# Shaping a nanobody against an IclR effector domain

The target is an IclR-ED domain-containing protein from Pseudomonadota, and the sequence may represent just one domain of it. The binding site spans helices, strands and connecting loops, mixing hydrophobic side chains with acidic and basic ones.

Target sequence: MDAVEIAAQHMKALSQRHAVSGGVAIWTDRGPTLVRWYRSAYFSVNPLALGDTLPIDNTACGLVFQAFLPKATVDAARKVQPAHFRGSPPAKSLLDQVRNERWSEMTSHLLSNVTGQAAPVFDAQREIVCVMTTVADLGQLRSEDERRALFHEASLVNQATGGRIVDGEGGDAID

Starting nanobody (VHH): QVQLVESGGGLVQPGRSLRLSCAASGYDISYSSMAWYRQAPGKQRELVASILSGGISKYADSVKGRFTISRDNGKNTVYLQMNSLKPEDTAVYYCNVGVRNYWGQGTQVTVSS

In silico complex, binder last:
Amino acid sequence: MDAVEIAAQHMKALSQRHAVSGGVAIWTDRGPTLVRWYRSAYFSVNPLALGDTLPIDNTACGLVFQAFLPKATVDAARKVQPAHFRGSPPAKSLLDQVRNERWSEMTSHLLSNVTGQAAPVFDAQREIVCVMTTVADLGQLRSEDERRALFHEASLVNQATGGRIVDGEGGDAID
Amino acid sequence: QVQLVESGGGLVQPGRSLRLSCAASGYDISYSSMAWYRQAPGKQRELVASILSGGISKYADSVKGRFTISRDNGKNTVYLQMNSLKPEDTAVYYCNVGVRNYWGQGTQVTVSS
């Protein structure tokens, strides 16, 4: 089972358990593109649909891709995105933080006051394959467990793909 | 290294106010949710307030209308303004950031006459 399908199974289960919509994005020459999308039973309005291209800037998903893809790759896609998607490039320190955390959270004013979360999925060669991402209305998250649910699911997916980075004496992995 | 340092606790009389601060280093709080928890003697730790990166706040029912969480991203600091303190608010208050569960050491708040 490939990494996208493993991530999709986890995102489907997550969106069924919590008040979030979520799915899986891959990188294309136009930026992050939703290839799996599951609506939450508890979410009243969701502007995102399967096949949508997400903004590289000012989204949690875009920030994760920026942290783990070459800058030239990101910049090339940024140039072809609509101008209204464009925001300020993230600081190097924020990118380093996302790399260390392997997680991002961002409230997007571009997507009607939704909060987004994202986490990378790596293959066994530690190359990013896709991003697991969620959106929820501001104020719909009911507990800290719900707020951290994506991070836990992403950890399980990366364990299953062999992409989990673990602190070890051999120095092969982080996390 | 991520460090969170709480301050502002103390001994106060019922009805008074305190302002707690949590200064973060090694971590940019601008793109994370932050939370205050508390643990009273003999009780489990409980969420008091949280604030999303976009500034939306959530509160435990027991503190709504009395406590206010806020942040100053320029100072990399989160605050808890505690008004109309009651003896039931007596606890160690902890700051929490990030999905990886970084915690401060806590600051004692004691409300007694």

All structures and effects on binding described here come from computer prediction, not experiment. Numbering is sequential along each chain and follows no antibody scheme.

At the start, the nanobody's CDR1 loop lies against target Leu94, Gln97, Glu101, Glu105 and Met106. CDR2 meets target Thr107 and Leu138, while CDR3 reaches target Glu101, Trp103, Arg148 and Phe151. Each candidate adds mutations to the current lead, the best design so far, and is compared with it.

## 1. Y31L/S33F

With Y31L/S33F in CDR1, predicted binding is weaker. Binder Tyr31 originally rests on target Leu94 and Met106, and binder Ser33 hydrogen-bonds to target Glu105. Leucine offers less surface than tyrosine, and phenylalanine has no hydroxyl for the glutamate. Either could matter, but the candidate has no reliable pose to examine.

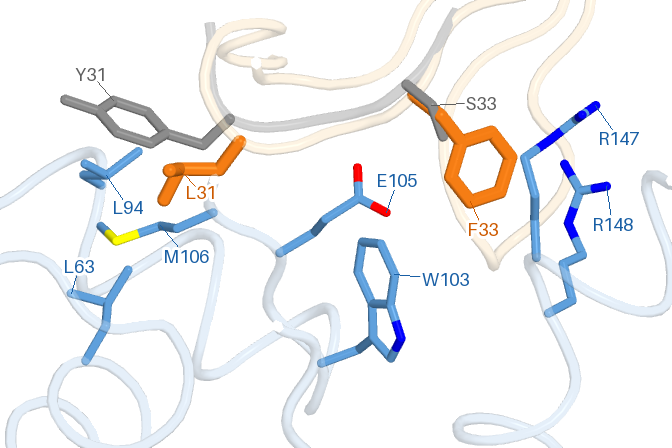
Y31L/S33F near target Leu94, Glu105 and Met106, with old side chains gray, new ones orange and target residues blue. The close-ups each come from a single predicted structure, whose polar contacts are dashed; the text follows the consensus of the predictions, so the two can differ.

## 2. I56N/K58N/V99F/R100F

The I56N/K58N/V99F/R100F candidate ranks far lower, and its placement is uncertain. In the starting CDR3, Val99 nestles against target Trp103, Arg148 and Phe151, while Arg100 hydrogen-bonds to the backbone of target Glu101. Two rings may crowd this area. CDR2 also gives up Ile56, which lay on target Leu138, so the cause is unresolved. The starting design remains the current lead.

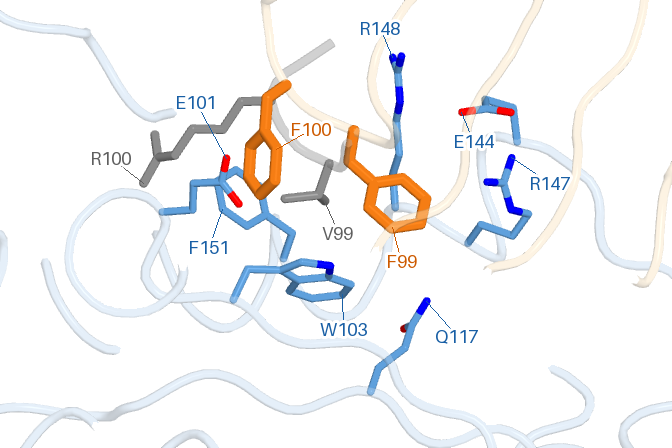
V99F and R100F among target Glu101, Trp103, Arg148 and Phe151.

## 3. D28I/S53T

D28I/S53T makes the modelled interaction stronger. In CDR1, Ile28 keeps the backbone hydrogen bond to target Gln97 and adds packing against target Ser93. In CDR2, Thr53 settles onto target Glu105, which serine only brushed. Both side chains add nonpolar surface, a plausible source of the gain, and both are carried forward.

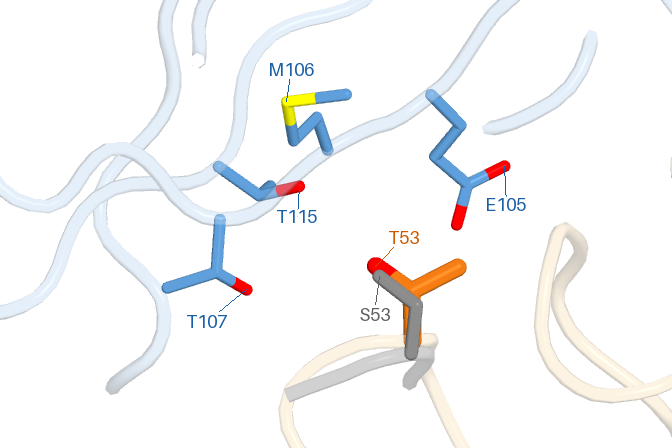
S53T beside target Glu105, Met106, Thr107 and Thr115.

## 4. I28Y/Y31M

Predicted binding weakens with I28Y/Y31M. Binder Tyr28 retains the backbone bond to target Gln97 but loses isoleucine's contact with target Ser93. Binder Met31 reaches both target Leu94 and Met106, and binder Asn96 gains a hydrogen bond to target Arg147. These additions apparently fail to replace the fit of isoleucine and tyrosine, and the current lead stands.

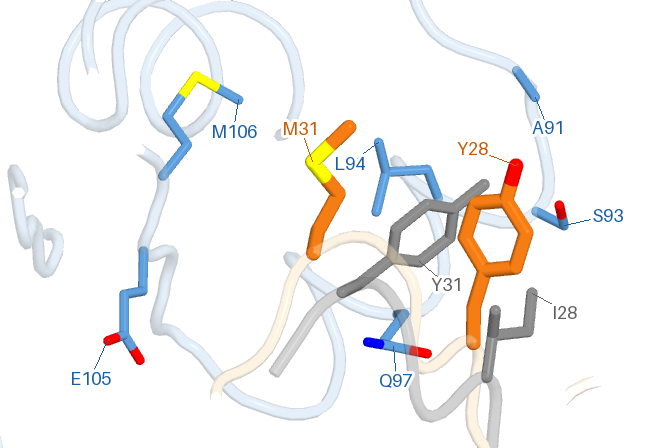
I28Y/Y31M with target Ser93, Leu94, Gln97 and Met106.

## 5. M34S/S57T

The pair M34S/S57T ranks higher and becomes the current lead. Neither position, one in CDR1 and one in CDR2, touches the target consistently before or after mutation. An indirect effect on loop shape is possible, but the contacts do not explain the gain.

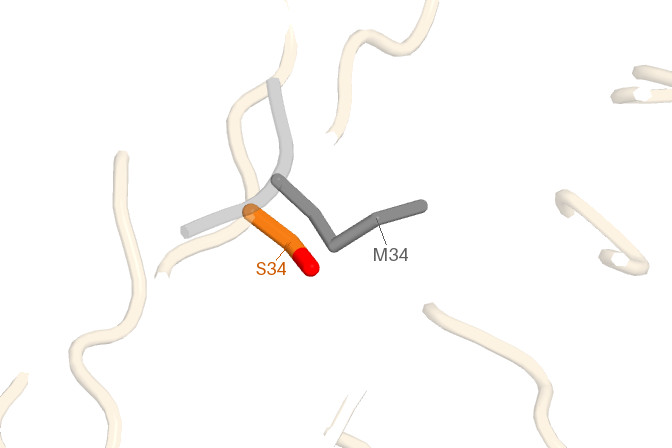
M34S, with no target residue near enough to be drawn.

## 6. S32R/G98N

S32R/G98N leaves predicted binding much weaker. In CDR1, Arg32 replaces a serine that grazed target Glu105, forming a salt bridge with target Glu101 and leaning on target Trp103. In CDR3, Asn98 hydrogen-bonds to target Arg147, but neighbouring Val99 loses its backbone bond to target Arg148. Glycine may permit a loop shape that asparagine disturbs. Attractive new contacts do not guarantee a better design, and neither mutation is kept.

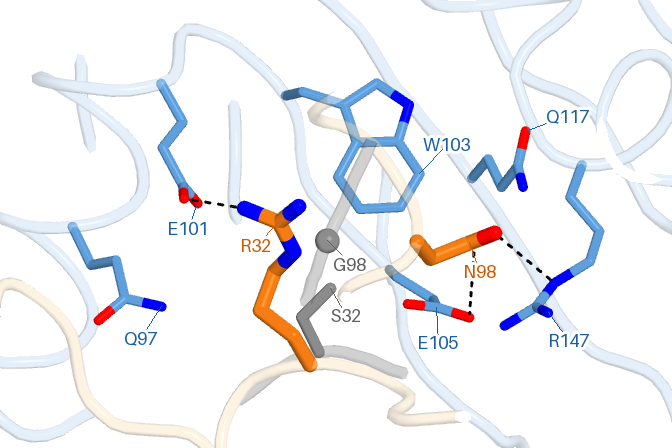
S32R/G98N near target Glu101, Trp103 and Arg147.

## 7. L52F/G54N/I56G/N101G

Under L52F/G54N/I56G/N101G, the modelled interaction gets stronger. In CDR2, Phe52 extends leucine's contact with target Leu138 to target Gly139 and Arg147. Binder Asn54 preserves the backbone bond to target Thr107, packs against that residue, and hydrogen-bonds to the backbone of target Ser112 and Asn113.

The new glycines at binder positions 56 and 101 replace residues that scarcely met the target, although binder Val99 loses its backbone bond to target Arg148. The broader ring and added amide are the likeliest contributors, but neither is tested alone. All four mutations enter the current lead.

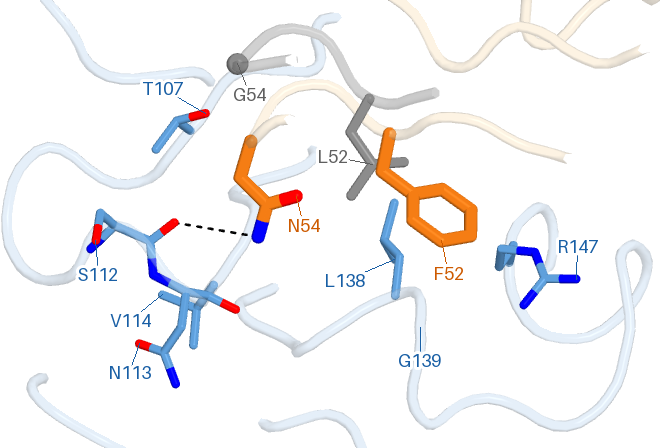
L52F and G54N with target Thr107, Ser112, Asn113, Leu138, Gly139 and Arg147.

## 8. S50F/K58G/N96R/G101F

Combining S50F/K58G/N96R/G101F ranks far lower. In the current lead's CDR2, Ser50 hydrogen-bonds to target Glu144 and Lys58 to the backbone of target Gly139 and Leu141. These bonds vanish, and the nanobody shifts. In CDR3, Arg96 trades a hydrogen bond with target Arg148 for a salt bridge with target Glu144, but sits near the like charge of target Arg147. The new rings find packing partners, apparently too little compensation for the lost polar anchors.

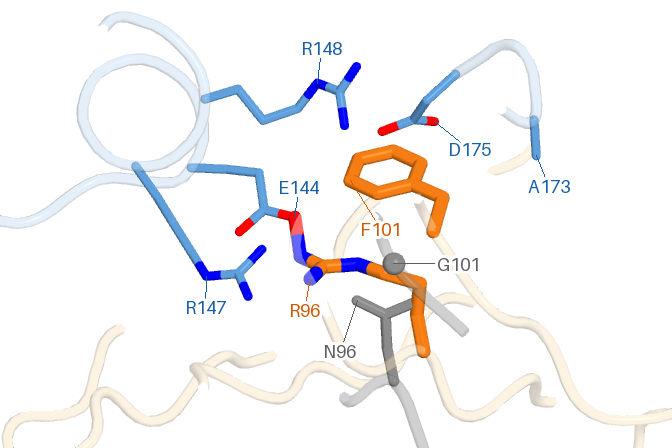
N96R and G101F near target Glu144, Arg147 and Arg148.

## 9. S50G/G101K

Predicted binding is much weaker for S50G/G101K. Binder Gly50 has no hydroxyl for target Glu144, and binder Lys101 only skims target Asn100 and Glu101. The pose moves, costing contacts at binder Ile28, Phe52 and Thr53. As in candidate 8, positions 50 and 101 change together, so their effects cannot be separated.

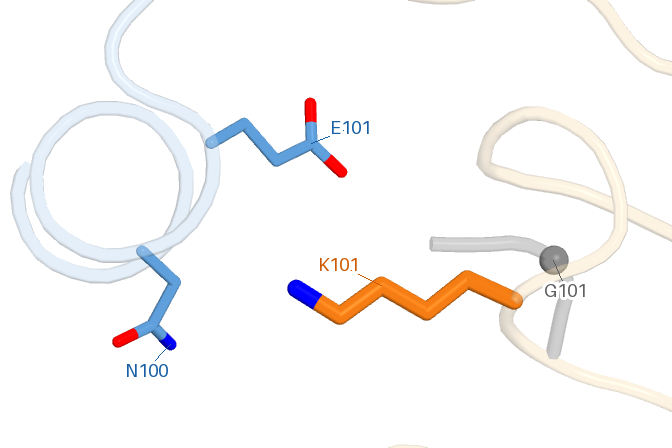
G101K near target Asn100 and Glu101, with the old binder superimposed on the new pose.

## 10. Y27F/S33R

Y27F/S33R leaves the modelled interaction essentially unchanged. In CDR1, Phe27 still lies on target Gln97 and Glu101 but lacks tyrosine's hydrogen bond to the latter. Binder Arg33 exchanges serine's bonds to target Glu105 for a salt bridge with target Glu144, close to the positive target Arg147. Gains and losses here and elsewhere seem to cancel, and the current lead is retained.

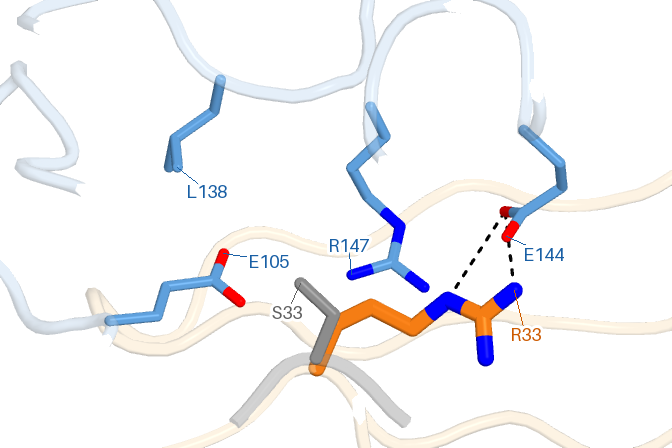
S33R among target Glu105, Leu138, Glu144 and Arg147.

## 11. I28S/K58S

With I28S/K58S, the design ranks far lower. Binder Ser28 keeps the backbone bond to target Gln97 but loses isoleucine's packing on target Ser93 and Leu94. Binder Ser58 no longer reaches the backbone of target Gly139 and Leu141, and binder Phe52 and Thr53 also lose contacts. Serine appears too short for one or both roles.

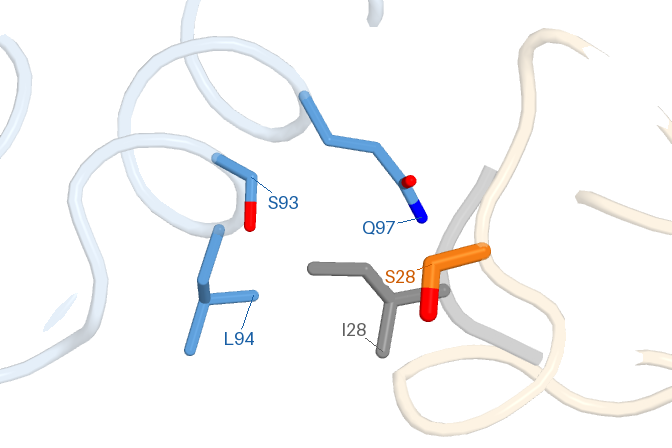
I28S beside target Ser93, Leu94 and Gln97.

## 12. Y27F/G98D

The modelled interaction becomes much weaker with Y27F/G98D. In the current lead, the backbone of binder Gly98 hydrogen-bonds to target Arg148. Aspartate loses that bond and brings negative charge near target Glu101. The nanobody shifts, and its Ile28 leaves target Ser93 and Leu94. Since Y27F is tolerated in candidate 10, G98D is the likelier cause.

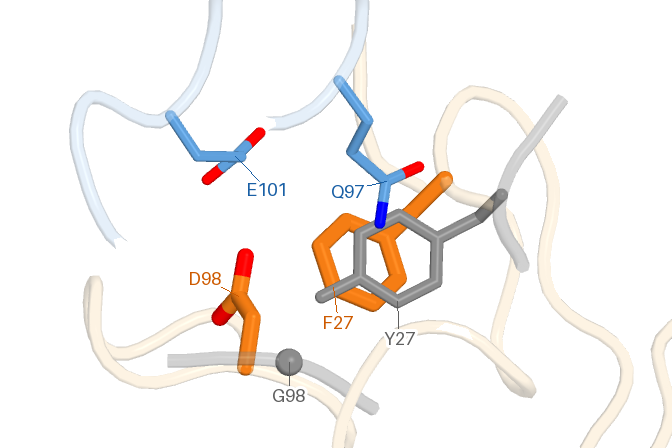
Y27F/G98D with target Gln97 and Glu101.

## 13. S32L/S33P/G98A/Y102R

S32L/S33P/G98A/Y102R ranks far lower and yields no dependable pose. Proline at binder position 33 has neither a hydroxyl nor a backbone NH to offer target Glu105. The candidate also replaces binder Tyr102, a hydrogen-bond partner of target Glu101, and again removes the flexible binder Gly98. Any of these could contribute.

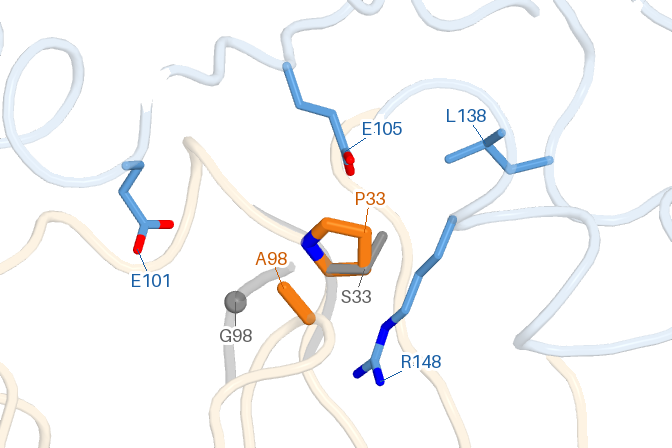
S33P and G98A near target Glu105 and Arg148, with the variant superimposed on the earlier design's pose.

## 14. R100S/G101I

For R100S/G101I in CDR3, predicted binding is far weaker, and the model cannot place the nanobody with confidence. In the current lead, Arg100 forms a salt bridge with target Glu101, hydrogen-bonds to the backbone of target Asn100 and Glu101, and rests on target Phe151. Serine lacks the necessary charge and reach, while the adjacent isoleucine may restrict the loop.

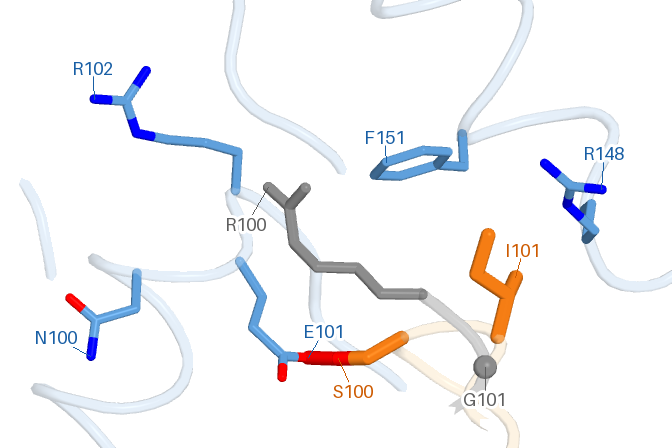
R100S/G101I near target Asn100, Glu101, Arg148 and Phe151.

## 15. I28D/Y31F/T53S/V99F

The combination I28D/Y31F/T53S/V99F ranks far lower, with no trustworthy pose. It undoes both mutations of candidate 3, including binder Thr53, which in the current lead packs against target Glu105 and Met106 and hydrogen-bonds to target Thr107 and Thr115. Binder Phe99 may also be too bulky for valine's niche, though it again appears only alongside other changes.

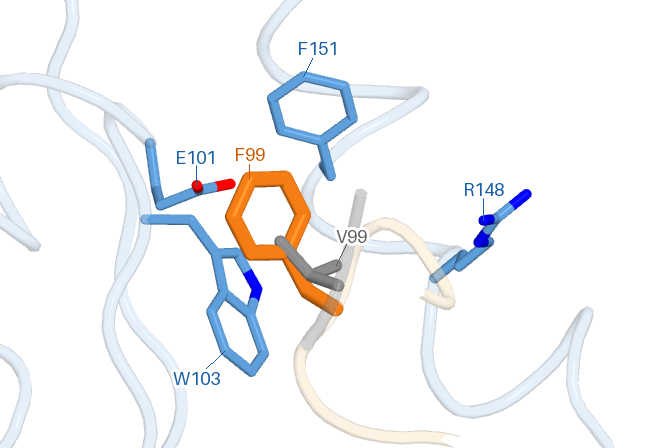
V99F among target Trp103, Arg148 and Phe151.

## 16. Y27W/I28V/Y31R/S33P

Rewriting CDR1 with Y27W/I28V/Y31R/S33P makes the modelled interaction much weaker. Binder Trp27 and Val28 preserve their predecessors' packing, but the side-chain hydrogen bond to target Glu101 goes. Binder Arg31 loses target Met106, and binder Pro33 rests on target Trp103 instead of bonding to target Glu105. The pose shifts and binder Phe52 leaves target Leu138 and Gly139, suggesting that changes in one loop can unseat another.

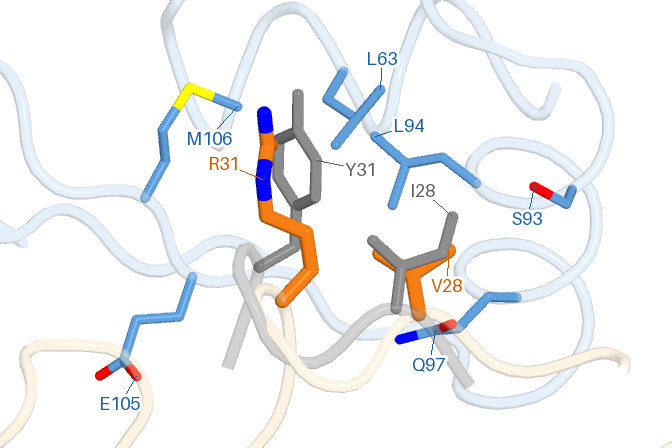
I28V and Y31R beside target Ser93, Leu94, Gln97 and Met106.

## 17. Y31F/T53D

Y31F/T53D gives much weaker predicted binding. Binder Asp53 still hydrogen-bonds to target Thr107 but loses target Thr115 and Glu105, whose negative charge may repel it. As the pose shifts, binder Phe31 moves off target Met106 and onto target Ser93 and Gln97, while binder Ile28 loses its packing. Neither mutation is adopted.

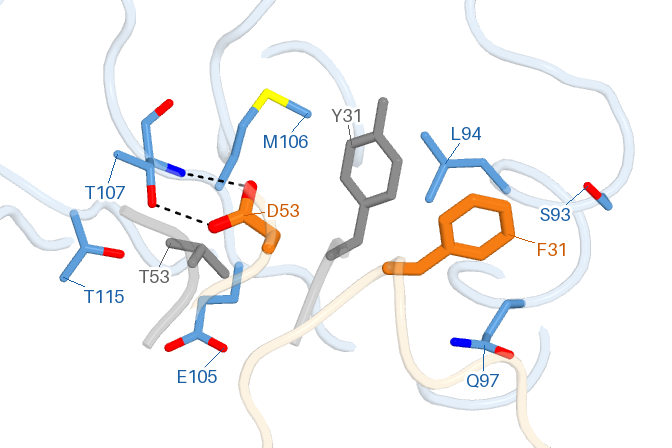
Y31F/T53D with target Ser93, Leu94, Glu105, Met106, Thr107 and Thr115.

## The resulting design

Candidate 7 is the best overall, carrying D28I/M34S/L52F/S53T/G54N/I56G/S57T/N101G. It ranks far higher than the starting nanobody, and its interface is predicted with confidence.

Final nanobody: QVQLVESGGGLVQPGRSLRLSCAASGYIISYSSSAWYRQAPGKQRELVASIFTNGGTKYADSVKGRFTISRDNGKNTVYLQMNSLKPEDTAVYYCNVGVRGYWGQGTQVTVSS

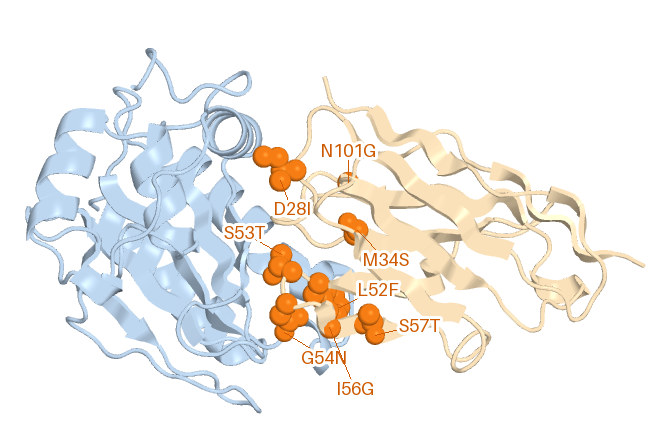
The final complex, with the target pale blue, the binder pale orange and side chains that differ from the start as orange spheres.

## What this target wants from a binder

The predictions favor an interface shared across all three loops, although the mutations come in groups and individual preferences remain inferences. In CDR1, they favor an aromatic residue at 27, isoleucine at 28 against target Ser93 and Leu94, and tyrosine at 31 across target Leu94 and Met106. Binder Ser33 suits target Glu105, though arginine is tolerated alongside Y27F.

In CDR2, the favored pattern is a ring at 52 over target Leu138, with neutral hydrogen-bonding residues, Thr53 and Asn54, around target Thr107. Binder Ser50 supplies a hydroxyl for target Glu144, and binder Lys58 the length to reach the backbone of target Gly139 and Leu141.

In CDR3, the predictions favor Asn96 facing target Arg148, glycines at 98 and 101, and compact Val99 against target Trp103 and Phe151. Binder Arg100 and Tyr102 provide charge and hydrogen bonding for target Glu101.

The predictions argue against bulk at binder positions 98, 99 and 101, proline at 33, shortened side chains at 58 and 100, and acidic residues near target Glu101 or Glu105. They also discourage adding a salt bridge at the expense of contacts that already hold the loops in place.